Researcher: Which surface of the target does this antibody Fv cover?

Modeller: It covers a patch of beta strands, a connecting loop and the edge of a helix on a WYL domain-containing protein from an unclassified Geomicrobium. All structures and effects here are predictions, untested by experiment.

Researcher: The target sequence is: MLYALRQSLEKRRRVQIIYQAKSGKLTQRDVTVYRLNDVDVIVWCHMKGAVRTLKQTNILAVEDTRSSTS

The starting binder is: VH: EVQLQQSGPELVKPGASVKMSCKASGYTFTYSFMNWVKQSHGKSLEWIGRIDTSDDETFYNQKFKGKATLTVDKSSRTAHMELRSLTSADSALYFCVRDVFTPSTDTRYWGQGTTVTVSS VL: DILLTQSPAILSVSPGERVSFSCRASQSVHRNLHWYQQRTNGSPRLVIKYASTLESGIPSRFSGSGSGTDFTLSINSVESEDIADYYCQQDFKLPGTFGGGTKLEIK

The predicted pose of the binder on its target:
Amino acid sequence: MLYALRQSLEKRRRVQIIYQAKSGKLTQRDVTVYRLNDVDVIVWCHMKGAVRTLKQTNILAVEDTRSSTS
Amino acid sequence: EVQLQQSGPELVKPGASVKMSCKASGYTFTYSFMNWVKQSHGKSLEWIGRIDTSDDETFYNQKFKGKATLTVDKSSRTAHMELRSLTSADSALYFCVRDVFTPSTDTRYWGQGTTVTVSS
Amino acid sequence: DILLTQSPAILSVSPGERVSFSCRASQSVHRNLHWYQQRTNGSPRLVIKYASTLESGIPSRFSGSGSGTDFTLSINSVESEDIADYYCQQDFKLPGTFGGGTKLEIK
Repeated sequence: MLYALRQSLEKRRRVQIIYQAKSGKLTQRDVTVYRLNDVDVIVWCHMKGAVRTLKQTNILAVEDTRSSTS
Repeated sequence: EVQLQQSGPELVKPGASVKMSCKASGYTFTYSFMNWVKQSHGKSLEWIGRIDTSDDETFYNQKFKGKATLTVDKSSRTAHMELRSLTSADSALYFCVRDVFTPSTDTRYWGQGTTVTVSS
Repeated sequence: DILLTQSPAILSVSPGERVSFSCRASQSVHRNLHWYQQRTNGSPRLVIKYASTLESGIPSRFSGSGSGTDFTLSINSVESEDIADYYCQQDFKLPGTFGGGTKLEIK
């Protein structure tokens, strides 16, 4: 998970994040990571065209959108 | 062009509170962080905290918890910082700093600063 | 908190000389280290972001290098407009922190 986030940060790759919102609902977000620190991840949300702050503890999964077989 | 306009200098008595403002001009106020930074007369810089302008979520430097309160008024594109229980140690220059993130833009804009002088 | 130590406190050089500013972090900040210029009576101005990326509008004589704990800002031919205080800043671990600054003087 942290590796995929850091790859997004370093290489500007889009990744999909499964995120648990404050309501407890699971959401899927197509993002590029702009900053990564020890408590949160600052991303560009491509679907909304906006910056979002995601808490690392609420990120359940991270997947590279271009890799499905490797 | 993005500009941040901070409120004017404040001369206040010990024990009082002060609330300063930082207004984003133009139509570039976006989902971003507004940070606040203290610069003491020894020129040292300290990060006070930030507020997410989209959901008002804050993160404070522990050193400034209980001292500083950060808020945002989205309708006026204005961020505020309140400092309470002022002492001479709070006399400083205070900057607002707006973080801007897009696929093509990753930069920071600094206001001109607000001077706070706490009279002894 | 991550301590950033800048050295030296003052750099005094002649125009056209190369100068280097050092910033050392108490623990790794990866590439989350940024450099600011602050002229007398001015606000800090971003010069280098993410250790080595030149900010738009900053002259190409400025460059940055390093990762982890040791970082360098360089000016390859100092001009009089470069007289300022220079600060490093990390934002990998909250709270973000600044170095104590290095003053650049001519002569």

Numbering is sequential along each chain, and binder residues carry VH or VL. Say we engineer Y to L at VH position 31 and F to Q at VL position 92. Gain, loss, or no real change?

Modeller: A predicted gain, so this mutant becomes the incumbent, the design to build on. VL Q92 keeps the backbone hydrogen bond to target D38 and adds another through its amide. VH Y31 only grazes target V51 and R52, and leucine finds no steady partner. Some packing on the target loop goes, and neither swap can take sole credit.

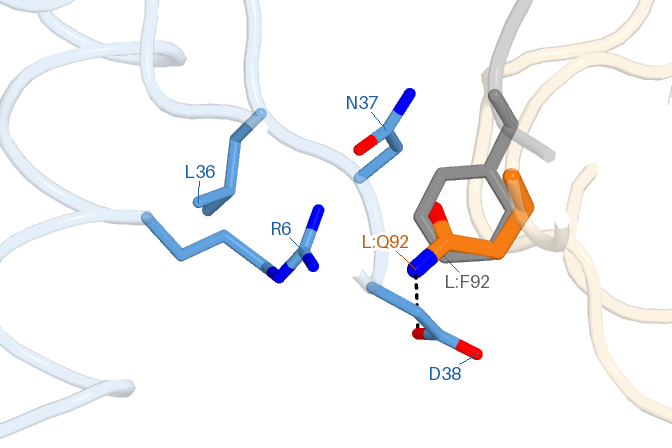
F to Q at VL position 92, with the old side chain gray, the new orange, and target residues including N37 and D38 blue. These views use one predicted model apiece and draw its polar contacts as dashes; the description keeps to bonds found in a majority of the models.

Researcher: What consequence does F to W at VH position 33 have?

Modeller: Predicted binding becomes stronger, and the swap stays. Tryptophan keeps phenylalanine's packing against target I42 and T53 and also reaches D40, so the larger ring probably covers these strands better.

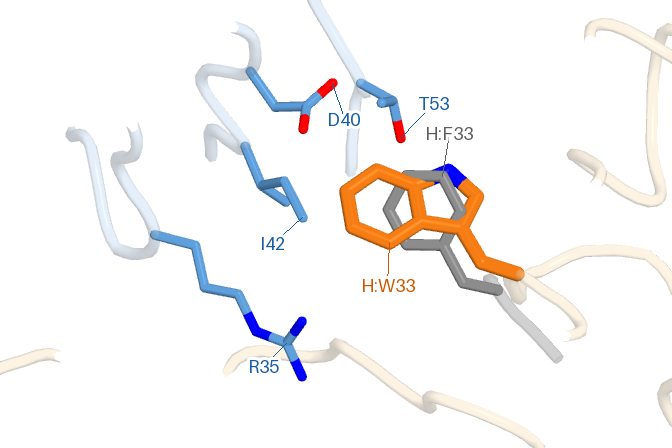
F to W at VH position 33, beside target D40, I42 and T53.

Researcher: Is it true that W to Y at VH position 33, with H to Y at VL position 30, leaves binding unaffected?

Modeller: No, modelled binding drops. VH Y33 hydrogen-bonds to target D40 but loses I42, while VL Y30 rests against target R6 without histidine's hydrogen bond. Either loss could matter.

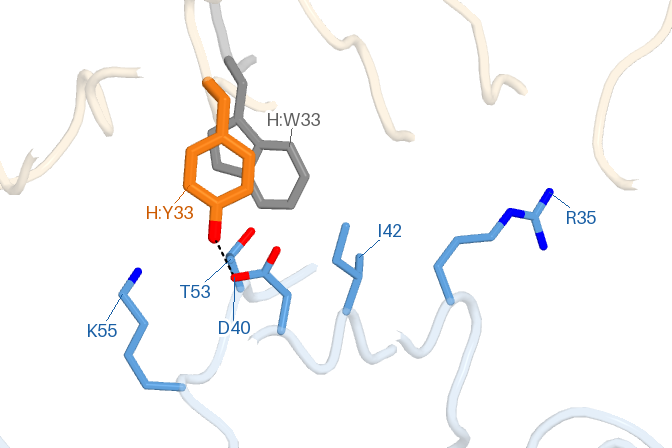
W to Y at VH position 33, beside target D40, I42 and T53.

Researcher: Does Y to L at VL position 50 enhance binding?

Modeller: No, it reduces predicted binding. The tyrosine hydrogen-bonds to target R35, whereas leucine has no hydroxyl and makes no lasting contact. A new salt bridge from VL D91 to that arginine apparently cannot compensate.

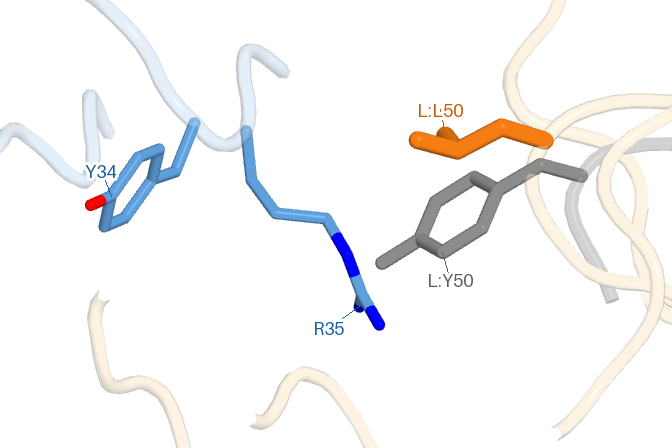
Y to L at VL position 50, beside target Y34 and R35.

Researcher: Say we introduce D to G at VH position 99 and D to R at VL position 91. Gain, loss, or neither?

Modeller: A large predicted loss, with no reliable placement of the binder. In the incumbent, VH D99 forms a salt bridge with target R35, and the VL D91 backbone bonds to target N37. Removing two acids and adding a positive charge near an arginine is plausibly unfavorable.

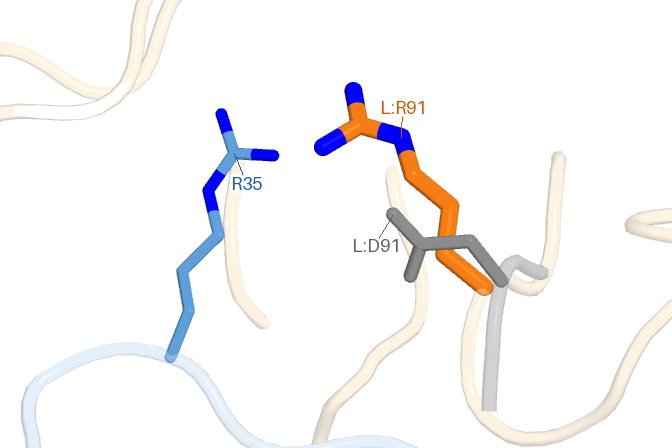
D to R at VL position 91, overlaid on the incumbent's pose near target R35.

Researcher: What follows from P to Y at VH position 103 and T to I at VH position 107?

Modeller: Computed binding weakens. VH Y103 retains proline's packing on target Y34 and W44 but loses V51. It gains a backbone hydrogen bond to target Y34 as VH F101 loses its own. VH I107 gives up threonine's faint contact with target R35. The two effects cannot be separated.

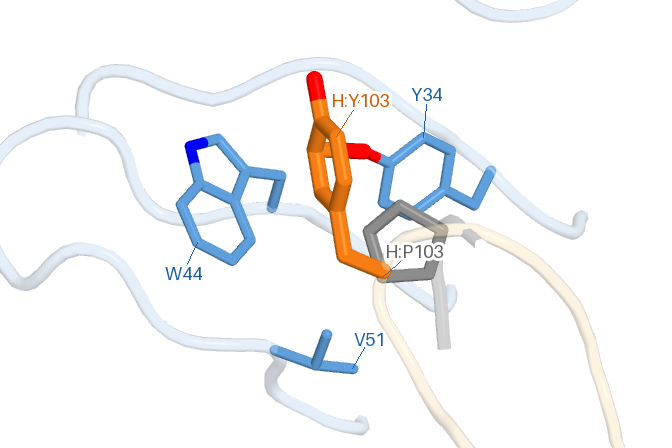
P to Y at VH position 103, beside target Y34, W44 and V51.

Researcher: Is binding unaffected by N to D at VL position 32 and K to H at VL position 93?

Modeller: No, predicted binding falls sharply. VL D32 trades asparagine's hydrogen bond to the target L36 backbone for a salt bridge with target R6. VL H93 stays against target D38 and adds a hydrogen bond. The lost backbone bond may outweigh these gains, though VH contacts with target Y34 and V51 also go.

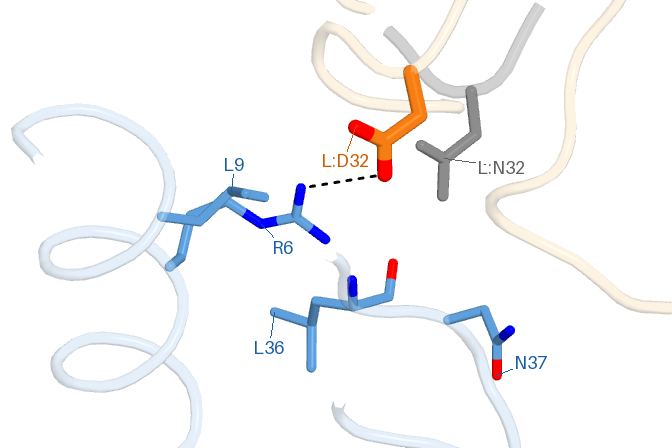
N to D at VL position 32, beside target R6 and L36.

Researcher: Does F to W at VH position 101, with K to R at VL position 93, enhance binding?

Modeller: No, it is expected to reduce it. VH W101 still lies against target R35 and I42, but packs on Y34 instead of hydrogen-bonding to it. VL R93 replaces packing on target D38 with a salt bridge, and VH F59 leaves target V39. These contacts reveal no clear cause.

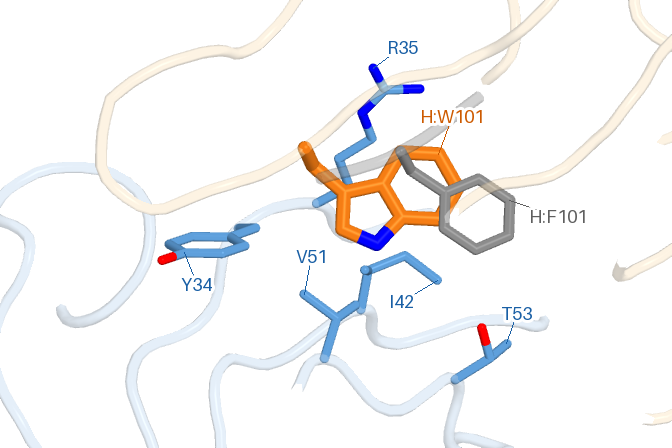
F to W at VH position 101, beside target Y34, R35 and I42.

Researcher: Say we make F to W at VH position 59 and V to I at VH position 100. Gain, loss, or no real change?

Modeller: No real predicted change, so the incumbent stays. VH W59 only brushes target V39, where phenylalanine packs. VH I100 keeps valine's hydrogen bond to target R35, which uses the backbone both residues share.

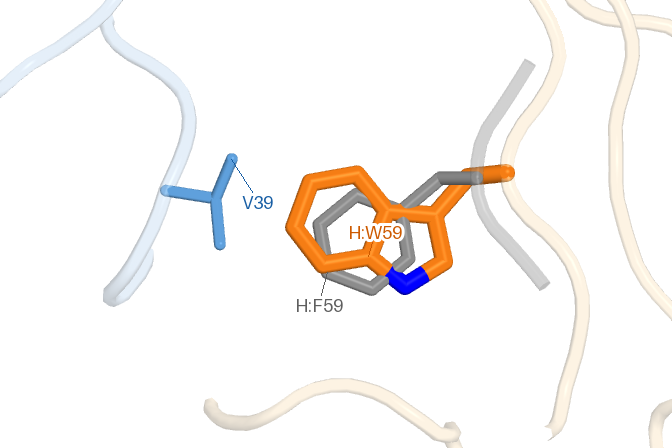
F to W at VH position 59, beside target V39.

Researcher: What do T to V at VH position 102 and Q to T at VL position 92 do?

Modeller: Modelled binding becomes much weaker. Local contacts hardly explain it: VH position 102 stays marginal, and VL T92 keeps the backbone bond to target D38. Elsewhere, hydrogen bonds from VH F101 to target Y34 and from VL Y50 to target R35 disappear, suggesting a shifted fit.

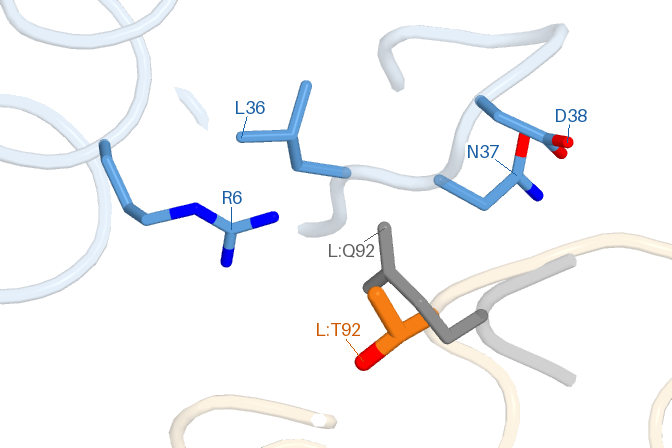
Q to T at VL position 92, beside target N37 and D38.

Researcher: Is it true that pairing F to W at VH position 59 with N to D at VL position 32 changes nothing?

Modeller: No, predicted binding drops steeply, and the complex is too uncertain to read contacts from. The incumbent's residues there pack on target V39 and bond to the L36 backbone, respectively. Earlier mutants cast more suspicion on VL D32, though neither swap appears alone.

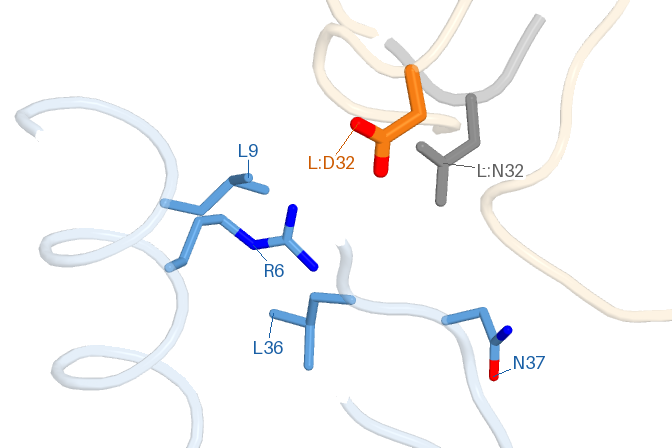
N to D at VL position 32, with target R6, L36 and N37.

Researcher: Does R to K at VH position 50, with N to Y at VL position 32, enhance binding?

Modeller: No, it greatly reduces computed binding, and no dependable arrangement emerges. Lysine may fail to reproduce arginine's salt bridge with target D40, and tyrosine may be too bulky where asparagine meets the target L36 backbone.

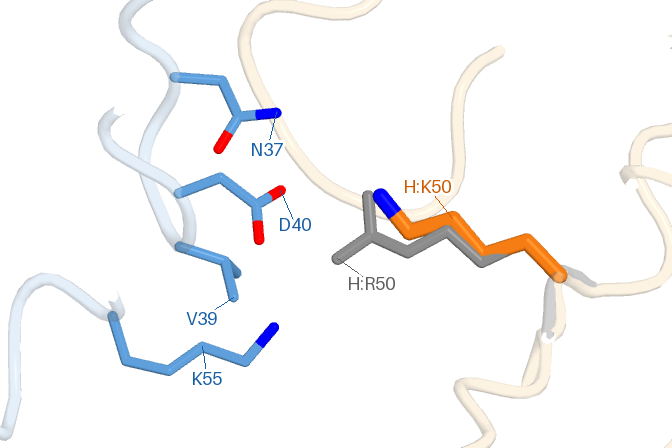
R to K at VH position 50, overlaid on the incumbent's pose near target D40 and K55.

Researcher: Say we engineer F to Y at VH position 101 and T to I at VH position 102. Gain, loss, or neither?

Modeller: Neither, by prediction, so the incumbent stays. VH Y101 moves its backbone bond from target Y34 to R35, and its packing from R35 and I42 to V51 and T53. VH I102 packs against target Y34 and V51, which threonine only skims, while VH P103 leaves target W44. The exchanges seem to cancel.

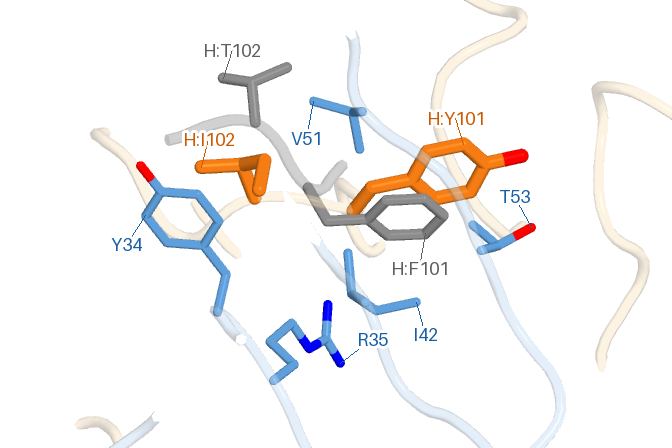
F to Y at VH position 101 and T to I at VH position 102, beside target Y34, R35 and V51.

Researcher: What consequence do H to Y at VL position 30 and L to Y at VL position 94 have?

Modeller: Predicted binding strengthens, and both swaps join the incumbent. VL Y94 keeps leucine's packing on target V39 and adds a hydrogen bond to D40. VL Y30 again packs on target R6 without histidine's hydrogen bond. The new bond is a plausible cause, but is not isolated.

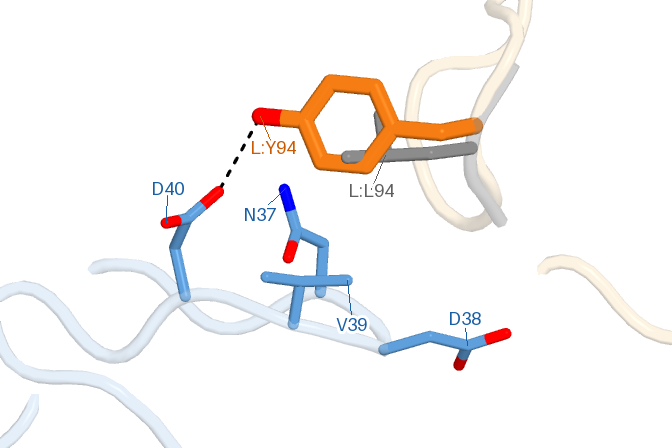
L to Y at VL position 94, beside target V39 and D40.

Researcher: Is it true that D to E at VH position 106 leaves binding unaffected?

Modeller: No, modelled binding drops. The salt bridge with target R35 survives and VL D91 adds another, but VH V100 and VL Y50 lose their hydrogen bonds to that arginine. The longer acid may disturb the network around it.

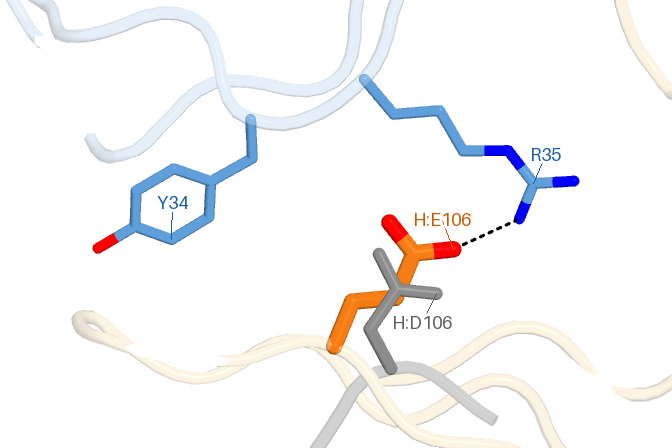
D to E at VH position 106, beside target Y34 and R35.

Researcher: Which design comes out best?

Modeller: The incumbent, carrying VH L31 and W33 with VL Y30, Q92 and Y94. It is predicted to bind far better than the start, with moderate confidence in its interface.

Its sequence is: VH: EVQLQQSGPELVKPGASVKMSCKASGYTFTLSWMNWVKQSHGKSLEWIGRIDTSDDETFYNQKFKGKATLTVDKSSRTAHMELRSLTSADSALYFCVRDVFTPSTDTRYWGQGTTVTVSS VL: DILLTQSPAILSVSPGERVSFSCRASQSVYRNLHWYQQRTNGSPRLVIKYASTLESGIPSRFSGSGSGTDFTLSINSVESEDIADYYCQQDQKYPGTFGGGTKLEIK

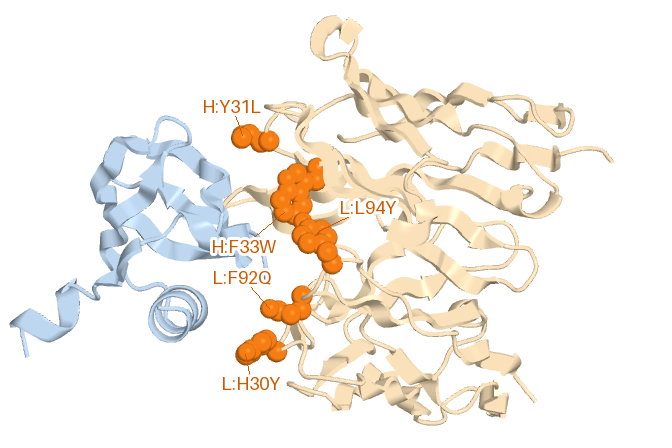
The final complex, with the target pale blue, the binder pale orange, and side chains differing from the start as orange spheres.

Researcher: What does this target want from a binder?

Modeller: The predictions favor surrounding target R35 with aspartates at VH 99 and 106, the VH 100 backbone and tyrosine at VL 50. On the strands, they favor tryptophan at VH 33, an aromatic ring of phenylalanine's size at VH 101 and proline at VH 103. Target L36 to D40 suits hydrogen-bonding partners: asparagine at VL 32, glutamine at VL 92 and tyrosine at VL 94. VH R50 and E57 supply opposite charges for target D40 and K55.

They disfavor leucine at VL 50 and a longer acid at VH 106. Paired swaps also argue, less conclusively, against replacing VL N32 or making the surroundings of target R35 more positive. An added salt bridge is no assurance of better predicted binding when existing hydrogen bonds are lost.